Scientist: The target is a MarR family transcriptional regulator from Comamonadaceae: MTTHHSQAYLKFLNLVKAIRDLPTFPMLDAVEQSLLESFAAVWHTGKQITVLEAMHMSKEISPSTVHRRLKTLRAKGMITLVNDSVDSRTKYVMPTTLANQCFDQLGQCMDAARQA

The starting antibody Fv, with heavy (HC) and light (LC) chains each numbered sequentially, is: VH: DVQLQESGPSLVKPSQTLSLTCSVTGDSVTNGPWSWIRKFPGNRLEYMGFVYPDGTTQYNPSLKSRISITRDTSKNQYYLDLNSVTTEDTATYYCANVFSTYWGQGTLVTVSA VL: DIVLTQSPATLSVTPGNSVSLSCRASQSVSLLLHWYQQKSHESPRLLIKYAIIRESGIPSRFSGSGSGTDFTLSINSVETEDFGMYFCQQLSKTPFTFGGGTKLEIK

In silico complex, binder last:
Amino acid sequence: MTTHHSQAYLKFLNLVKAIRDLPTFPMLDAVEQSLLESFAAVWHTGKQITVLEAMHMSKEISPSTVHRRLKTLRAKGMITLVNDSVDSRTKYVMPTTLANQCFDQLGQCMDAARQA
Amino acid sequence: DVQLQESGPSLVKPSQTLSLTCSVTGDSVTNGPWSWIRKFPGNRLEYMGFVYPDGTTQYNPSLKSRISITRDTSKNQYYLDLNSVTTEDTATYYCANVFSTYWGQGTLVTVSA
Amino acid sequence: DIVLTQSPATLSVTPGNSVSLSCRASQSVSLLLHWYQQKSHESPRLLIKYAIIRESGIPSRFSGSGSGTDFTLSINSVETEDFGMYFCQQLSKTPFTFGGGTKLEIK
């Protein structure tokens, strides 16, 4: 485990582990983490995600389970739901400032790990 | 951008309750853990506590019987109440977000008879 | 409570020279240690997070190192704007205690 690439990867893992151990951060379960990562992949393309689309993004997770986890992600401060300004039946899943700050910290972990 | 601003009295008498407000702009008070920190004369900093997105709190054990941190979502504010103050509570009080990237400007509170 | 001991209490330096500030924890805090600068009449400014990550907008002359119990903030080629108080803070266990600070002053 002494190559430059493996050292960078292990340093990244240690940084991420430390951030996940913060007492101030709500712990995400495996479904919550998977959903948030799926949302982040779409958000980075500039596209919006409706609640209906979110409920059908995973082939392995039932829509009712996704709906329940949207509630817990919202309670944990990671997402917010925003009504469409024209069609009140449409709600979008949006990241919060906290979620974006967490994504930014993970990006900074990647930068720090590479500079060793 | 998130901005935090403390407000409240600059002078409080011993045995009274110190009450401070942090006004949050650029984010919802329900979205993040929000904290209170104070700096005593002599440059000693003390973390007082924080409130989670779900409204539950964690307090410094040394303050647990005297401290309360609450929120008002309609005003987008969170609050510090510190009961039964003494001159030892004289400090500059700061509000801050959980990652300590955003701090208020601080407000000096003097506890004096 | 986890005690953070900063040394030296005061550090006098001529601008252009390099310095290192020490923070020692009474028990392991892993990488969960932040460094702050505070100038007179200002709020604390986050410099280094998680022991080694420089905050956005912080000059590259600032760097952090260490893990566990021993941590160092290094300032290469100190500039006149760097004088002030420096604090470490652990975030491993509540309450999130701070060190007593190091005053960096002009020699």

Colleague: Every structure here, and every verdict on whether binding rises, falls or holds, is computed rather than measured.

Scientist: The first variant pairs LC K49A with LC I53F. The framework lysine hydrogen-bonds to target Q108, and the CDR-L2 isoleucine rests against target L15, Q108 and C109. True or false: it would outperform the starting template.

Colleague: False, it is predicted to bind far worse. No reliable bound structure emerges, so the new contacts are unknown. Alanine cannot make the lysine's hydrogen bond, and phenylalanine may crowd the target's helices, but either could be responsible.

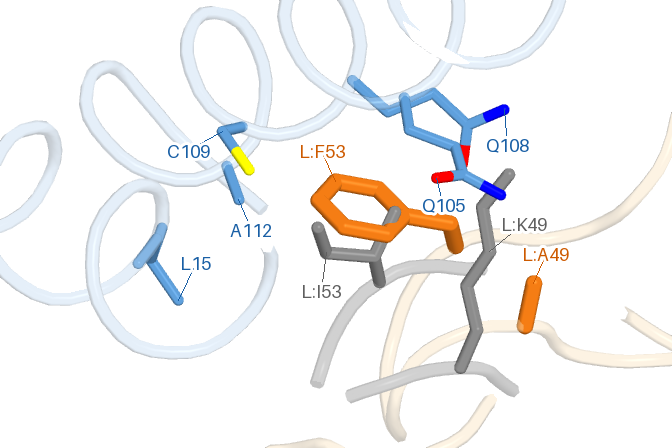
LC I53F and K49A, with old side chains in gray, new ones in orange, and target L15, Q105, Q108, C109 and A112 in blue. Only one of the repeated predictions is pictured each time, with dashes for its possible hydrogen bonds; the description keeps to bonds found in a majority of the models.

Scientist: HC P33, in CDR-H1, lies against target T24 and L98. HC Y52, in CDR-H2, touches target T24 and hydrogen-bonds to the backbone of P23. Does HC P33N with Y52K help or hurt?

Colleague: Neither, by prediction, so the template stays. The asparagine only grazes target T24 and L98, the lysine finds no stable partner, and HC F99 loses target F25. These losses do not explain the tie.

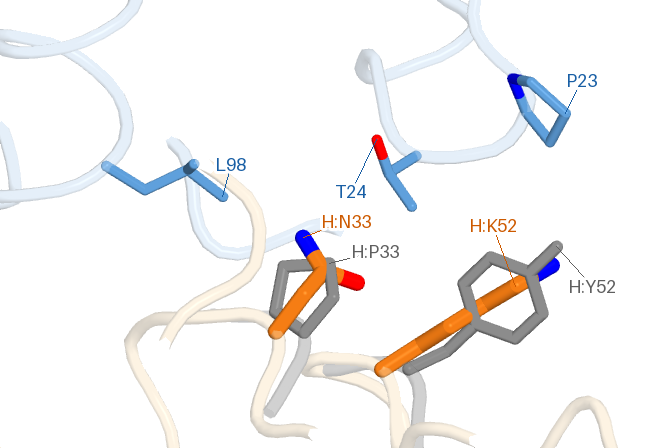
HC P33N and Y52K beside target P23, T24 and L98.

Scientist: HC N31 contacts target T96, and HC P53 sits against target K76 and G77. Would ordering HC N31S with P53V give me a better binder?

Colleague: No, expect an equivalent one. The serine skims target T97 and L98, the valine skims target K76, G77 and L98, and HC F99 again loses target F25. The original contacts at these two positions probably contribute little.

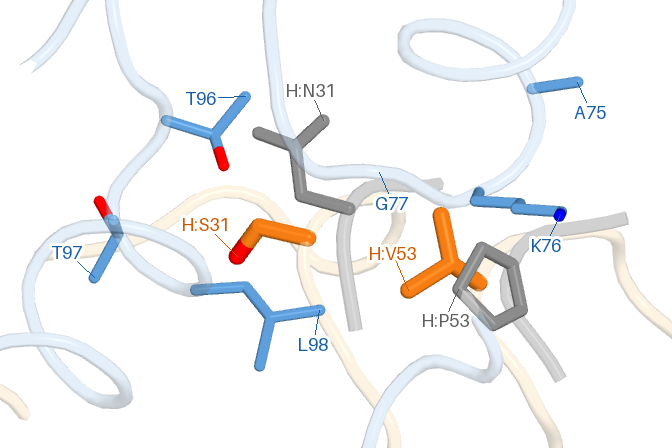
HC N31S and P53V near target K76, G77, T96, T97 and L98.

Scientist: Next is LC R54P with F96L. The CDR-L2 arginine just brushes target Q108, while the CDR-L3 phenylalanine covers target P23 and T24. True or false: this variant would beat the template.

Colleague: False, the two are predicted to tie. The proline has no lasting contact, the leucine hardly reaches target P23 and T24, and LC L31 leaves target A18. An aromatic ring seems optional at LC 96.

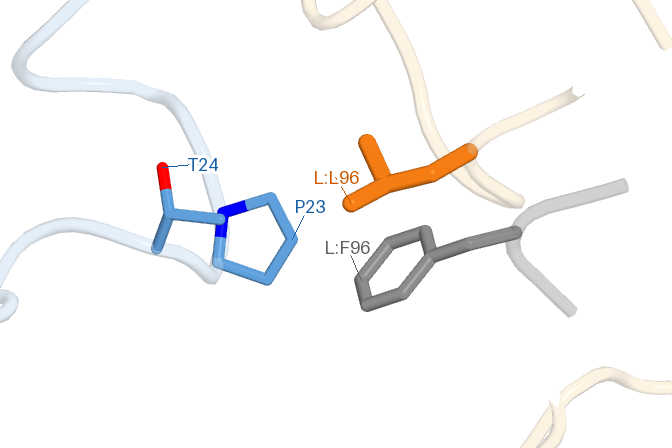
LC F96L beside target P23 and T24.

Scientist: HC V98, in CDR-H3, touches target T24, and LC K49 still bonds to target Q108. Does HC V98I with LC K49N help or hurt?

Colleague: It hurts predicted binding, and the complex is too uncertain to read contacts from. Asparagine is shorter than lysine and uncharged, so it may fall short of target Q108, though the extra bulk at HC 98 could also matter.

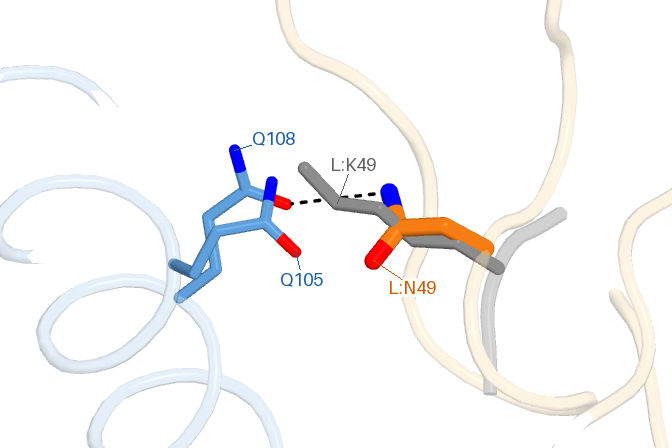
LC K49N beside target Q105 and Q108.

Scientist: Take LC I53V alone, where the isoleucine meets target L15, Q108 and C109. Would ordering it give me a better binder than I have now?

Colleague: Yes, a better predicted binder, and it becomes the template. Valine keeps target L15 and Q108 and trades C109 for A112, while LC L31 loses target A18. Still hydrophobic and branched, but one carbon smaller, valine probably fits more comfortably against these helices.

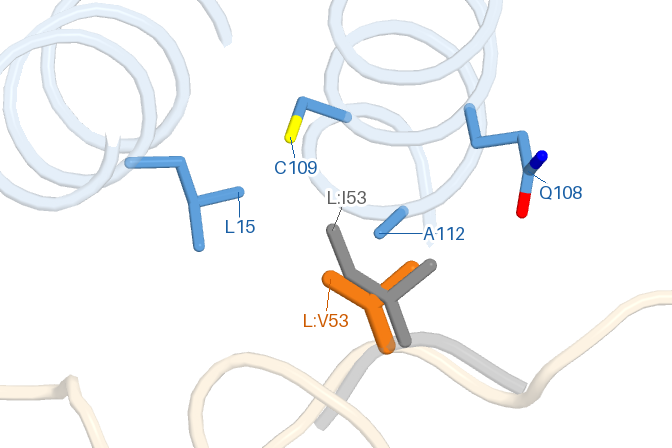
LC I53V among target L15, Q108, C109 and A112.

Scientist: Now HC P33T joins LC L91A and F96L. In this template the proline only brushes target T24 and L98, the leucine contacts target L22, and the phenylalanine covers target P23 and T24. True or false: the variant would outperform the template.

Colleague: True, by prediction, and all three replacements carry forward. The threonine nestles against target T24 and hydrogen-bonds to its backbone, while both smaller LC residues touch that loop only lightly. HC F50 gains target P23, HC P53 gains target P26, and LC K49 adds a bond to target Q105. A hydrogen-bond donor, which proline lacks, plus extra room may let the loop settle, but no single replacement can take the credit.

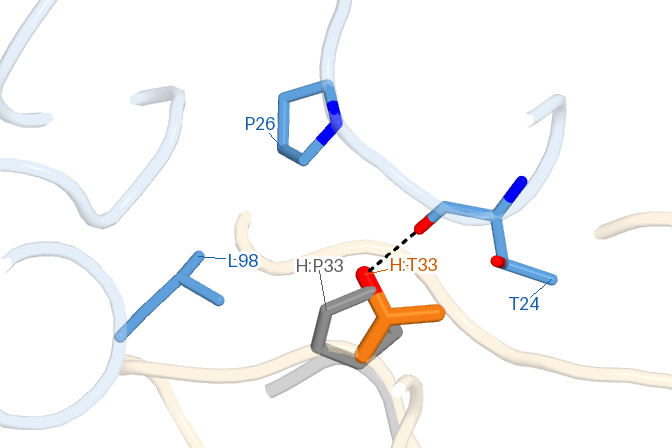
HC P33T near target T24, P26 and L98.

Scientist: HC F50, in CDR-H2, now lies against target P23 and T24. Does HC F50T help or hurt?

Colleague: It hurts predicted binding greatly. The new threonine scarcely reaches target T24, and HC T33 loses both its packing and its hydrogen bond there. The large ring probably supports the target loop in a position where neighbouring side chains can engage it.

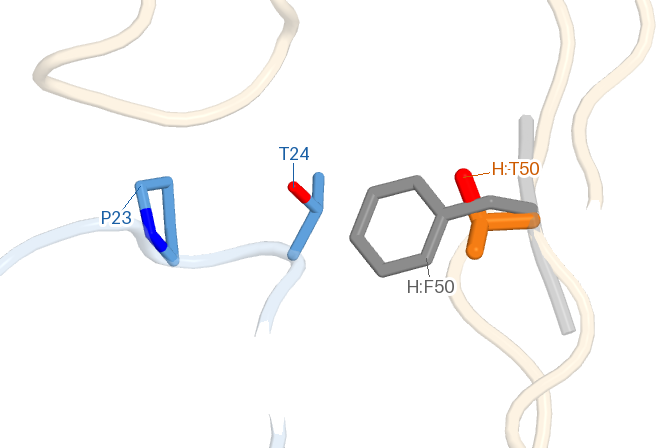
HC F50T beside target P23 and T24.

Scientist: HC V98 contacts target T24, while LC K49 bonds to target Q105 and Q108 and leans on Q105. Would ordering HC V98Y with LC K49Q improve my binder?

Colleague: No, expect a far worse one. The tyrosine reaches target T24, F25 and L98, and the glutamine keeps only the bond to target Q105. HC F99 gains target C102 but gives up F25 and L98, and LC Y50 loses target C109. The tyrosine may displace its neighbour, or the missing bond to target Q108 may be the cost.

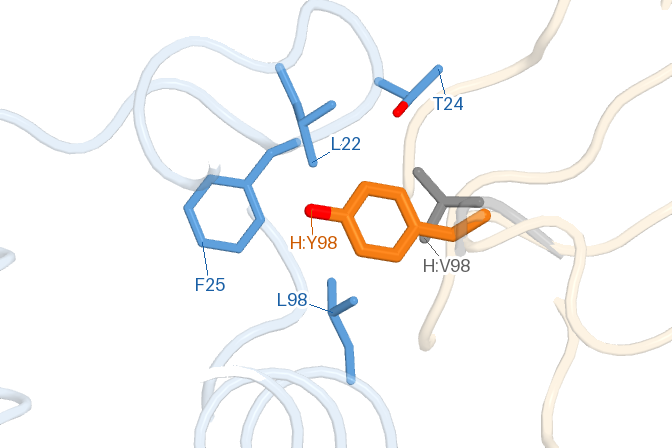
HC V98Y among target L22, T24, F25 and L98.

Scientist: Consider LC L32N with S92R. The CDR-L1 leucine contacts target A18, D21 and L22, and the CDR-L3 serine grazes target P23. True or false: this variant would bind better than the template.

Colleague: True, as modelled, and it is the new template. The asparagine stays against target A18 and hydrogen-bonds to its backbone. LC Y50 gains target A18 and LC L96 gains target P23, although LC K49 loses its bond to target Q105. The arginine sits near target K17, a like charge, so the backbone bond is the more plausible benefit, though the pair cannot establish that.

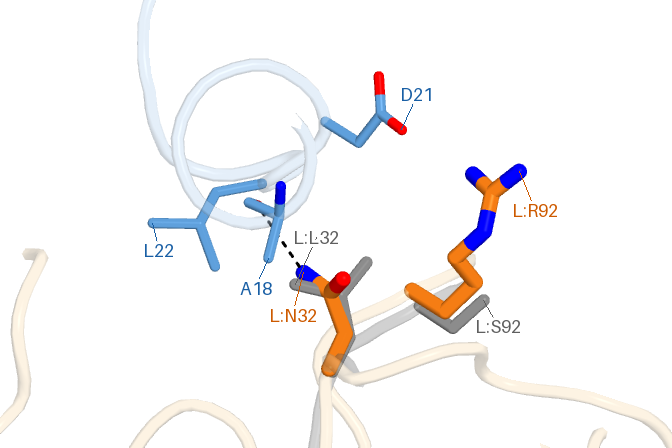
LC L32N and S92R with target A18, D21 and L22.

Scientist: HC F99, in CDR-H3, is surrounded by target L22, F25, Q101, C102 and Q105. LC Y50, in CDR-L2, contacts target A18, I19, L22 and C109 and bonds to Q105. Does HC F99L with LC Y50R help or hurt?

Colleague: It hurts badly in the prediction, which yields no trustworthy binding arrangement. Two aromatic rings leave largely nonpolar surroundings and a charge enters, so poorer packing and the cost of burying arginine are both plausible causes.

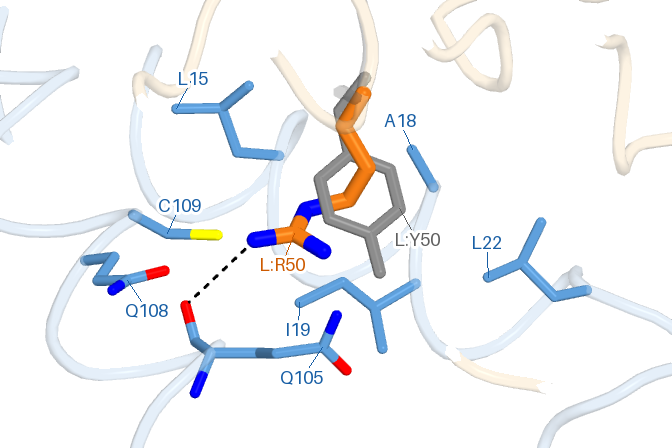
LC Y50R among target A18, I19, L22, Q105 and C109.

Scientist: In CDR-H1, HC D27 touches and hydrogen-bonds to target T97, and HC N31 rests on target T96. Would ordering HC D27E with N31D give me a better binder?

Colleague: No, a predicted equivalent. The longer glutamate still touches target T97 but bonds to Q101 instead, and the aspartate keeps target T96. Exchanging one hydrogen bond for another probably leaves the balance unchanged.

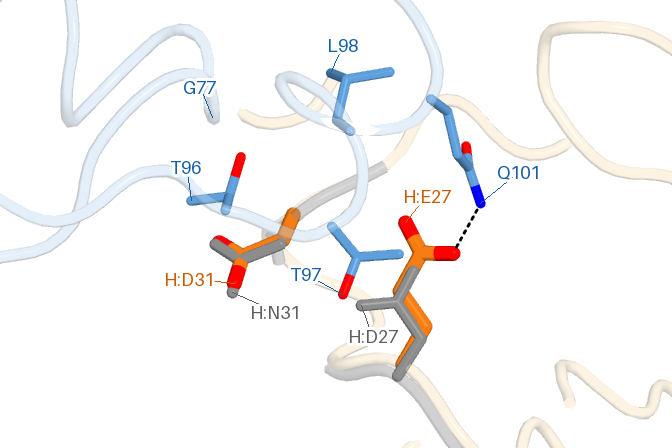
HC D27E and N31D near target T96, T97, L98 and Q101.

Scientist: In the same loop, take HC N31E with G32N. The asparagine contacts target T96, and the glycine hardly meets target L98. True or false: this variant would outperform the template.

Colleague: True, it is predicted to, and both replacements are kept. The glutamate retains target T96 and hydrogen-bonds to T80 in a target strand. The new asparagine lies against target L98 and bonds to Q101, and HC V98 also gains target L98. Longer reach to polar partners may explain the gain, though each replacement's share is unknown.

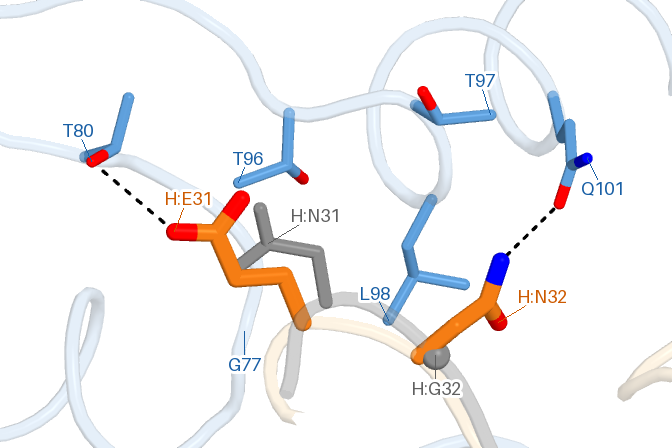
HC N31E and G32N near target T80, T96, L98 and Q101.

Scientist: HC F99 still sits among target L22, F25, Q101, C102 and Q105, while LC E55, in CDR-L2, brushes target Q108. Does HC F99D with LC E55D help or hurt?

Colleague: It hurts computed binding severely. HC D99 holds only target Q105, with a hydrogen bond, while LC D55 still brushes target Q108. LC Y50 takes over packing against target Q105 from LC K49 and loses target C109. The likelier cause is putting a small, charged side chain into a mostly hydrophobic pocket.

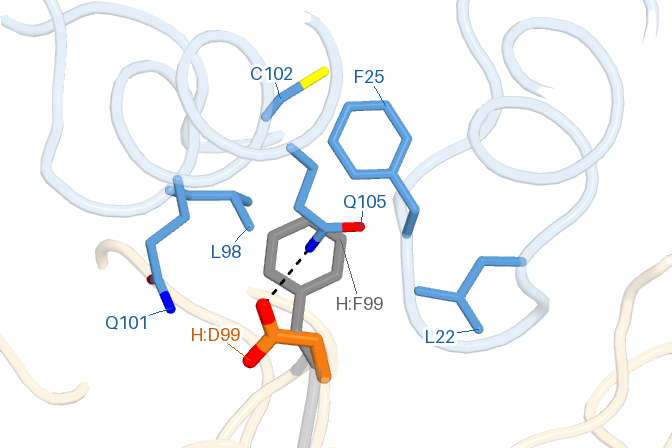
HC F99D among target L22, F25, Q101, C102 and Q105.

Scientist: HC E31 bonds to target T80 and touches T96. HC T33 and V98 both contact and hydrogen-bond to target T24, the valine bonding through its backbone and also touching target L98. Would ordering HC E31D, T33G and V98G together improve my binder?

Colleague: No, expect an equivalent one. HC D31 keeps target T96 and forms a backbone-to-backbone bond with target L98. HC G33 has no stable contact, and HC G98 only skims target T24. HC F50 and Y52 lose target P23 and P26, respectively, but HC N97 bonds to target Q101 and HC F99 gains target L98. Those gains may offset the looser hold on the loop.

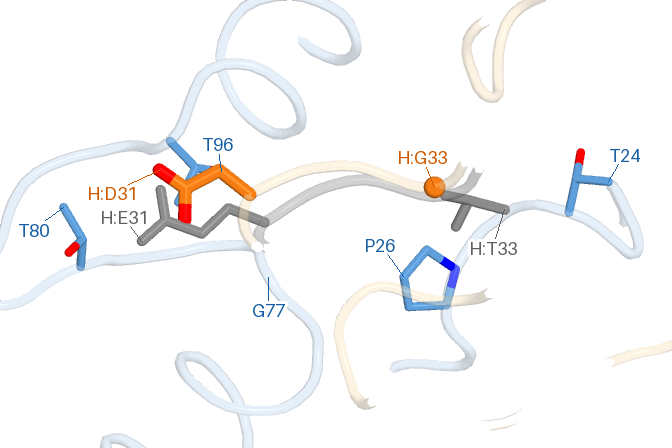
HC E31D and T33G with target T24, P26, T80 and T96.

Scientist: LC L96 rests against target P23. True or false: the LC L96P variant would beat the template.

Colleague: False, the prediction is a tie. The proline makes only glancing contact with target P23, and LC T94 loses its contact there. As with the earlier leucine replacement, this position seems tolerant of different nonpolar shapes.

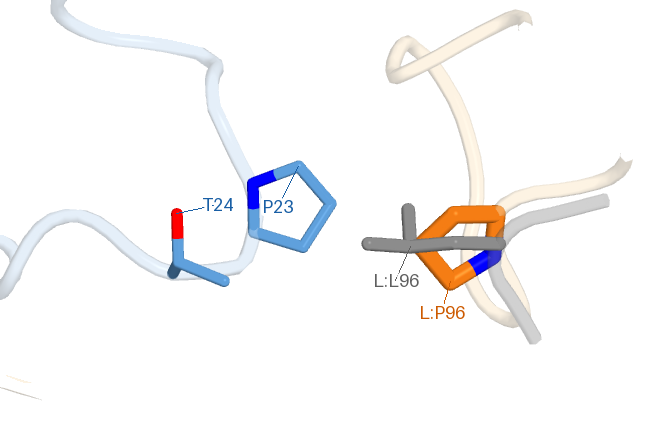
LC L96P beside target P23 and T24.

Scientist: HC F99 fills its pocket of target L22, F25, Q101, C102 and Q105, and LC A91 lightly touches target D21, L22 and P23. Does HC F99I with LC A91M help or hurt?

Colleague: It hurts predicted binding. The isoleucine keeps only target F25 and Q105, while the methionine reaches target L22 and T24. LC K49 regains its bond to target Q105, but packing against target A18, P26 and A75 is lost elsewhere. Hydrophobicity alone may not substitute for the flat ring, and methionine may also crowd the loop.

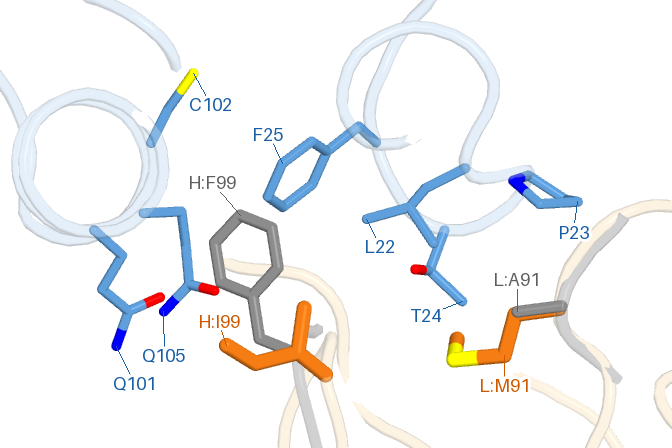
HC F99I and LC A91M among target L22, T24, F25, Q101, C102 and Q105.

Scientist: HC N32 contacts target L98 and bonds to Q101, and LC R92 lies near target K17. Would ordering HC N32S with LC R92I give me a better binder?

Colleague: No, the two are modelled as equivalent. The serine just grazes target L98, and the isoleucine grazes target D21 and P23. HC F99 gains target L98, while HC D27 loses its bond to target T97 and HC D54 its packing against target A75. Relief of charge repulsion may balance the lost hydrogen bonds.

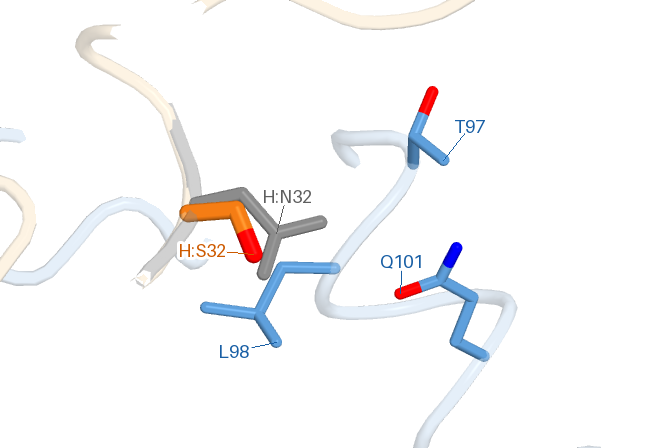
HC N32S near target T97, L98 and Q101.

Scientist: Which design comes out best overall?

Colleague: The template carrying HC N31E, G32N and P33T with LC L32N, I53V, L91A, S92R and F96L. It is predicted to bind far better than the start, with a confidently modelled interface. Its sequence is: VH: DVQLQESGPSLVKPSQTLSLTCSVTGDSVTENTWSWIRKFPGNRLEYMGFVYPDGTTQYNPSLKSRISITRDTSKNQYYLDLNSVTTEDTATYYCANVFSTYWGQGTLVTVSA VL: DIVLTQSPATLSVTPGNSVSLSCRASQSVSLNLHWYQQKSHESPRLLIKYAIVRESGIPSRFSGSGSGTDFTLSINSVETEDFGMYFCQQARKTPLTFGGGTKLEIK

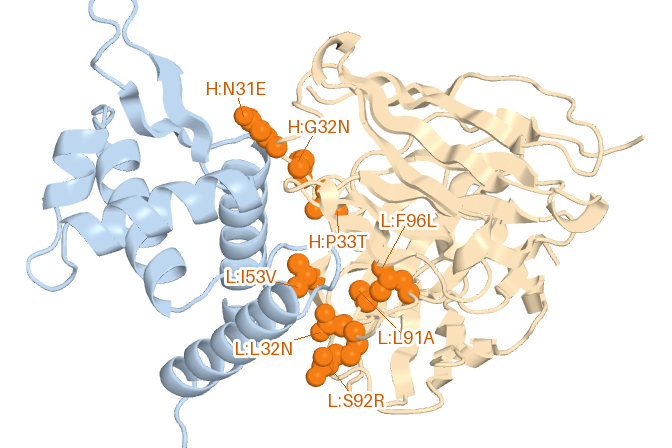
The whole final complex, with the target in pale blue, the binder in pale orange and side chains that differ from the start as orange spheres.

Scientist: What does this target want from a binder?

Colleague: The predictions favor an aromatic core: HC F50 against target P23 and T24, HC F99 between target L22, F25 and the helix bearing Q101 to Q105, and LC Y50 against target A18, I19 and C109. Only HC F50 is replaced on its own, but every variant lacking one of these rings does worse. So does every variant lacking LC K49, the partner of target Q108, though always alongside another replacement.

Around that core, they favor a compact valine at LC 53 and hydrogen-bonding side chains at LC 32 and HC 31 to 33, although those HC contacts appear exchangeable for others. HC 52, HC 53 and LC 96 tolerate the replacements tried. The predictions argue against shrinking or charging the core aromatics, shortening LC K49 and, less certainly, adding bulk at HC 98, LC 53 or LC 91.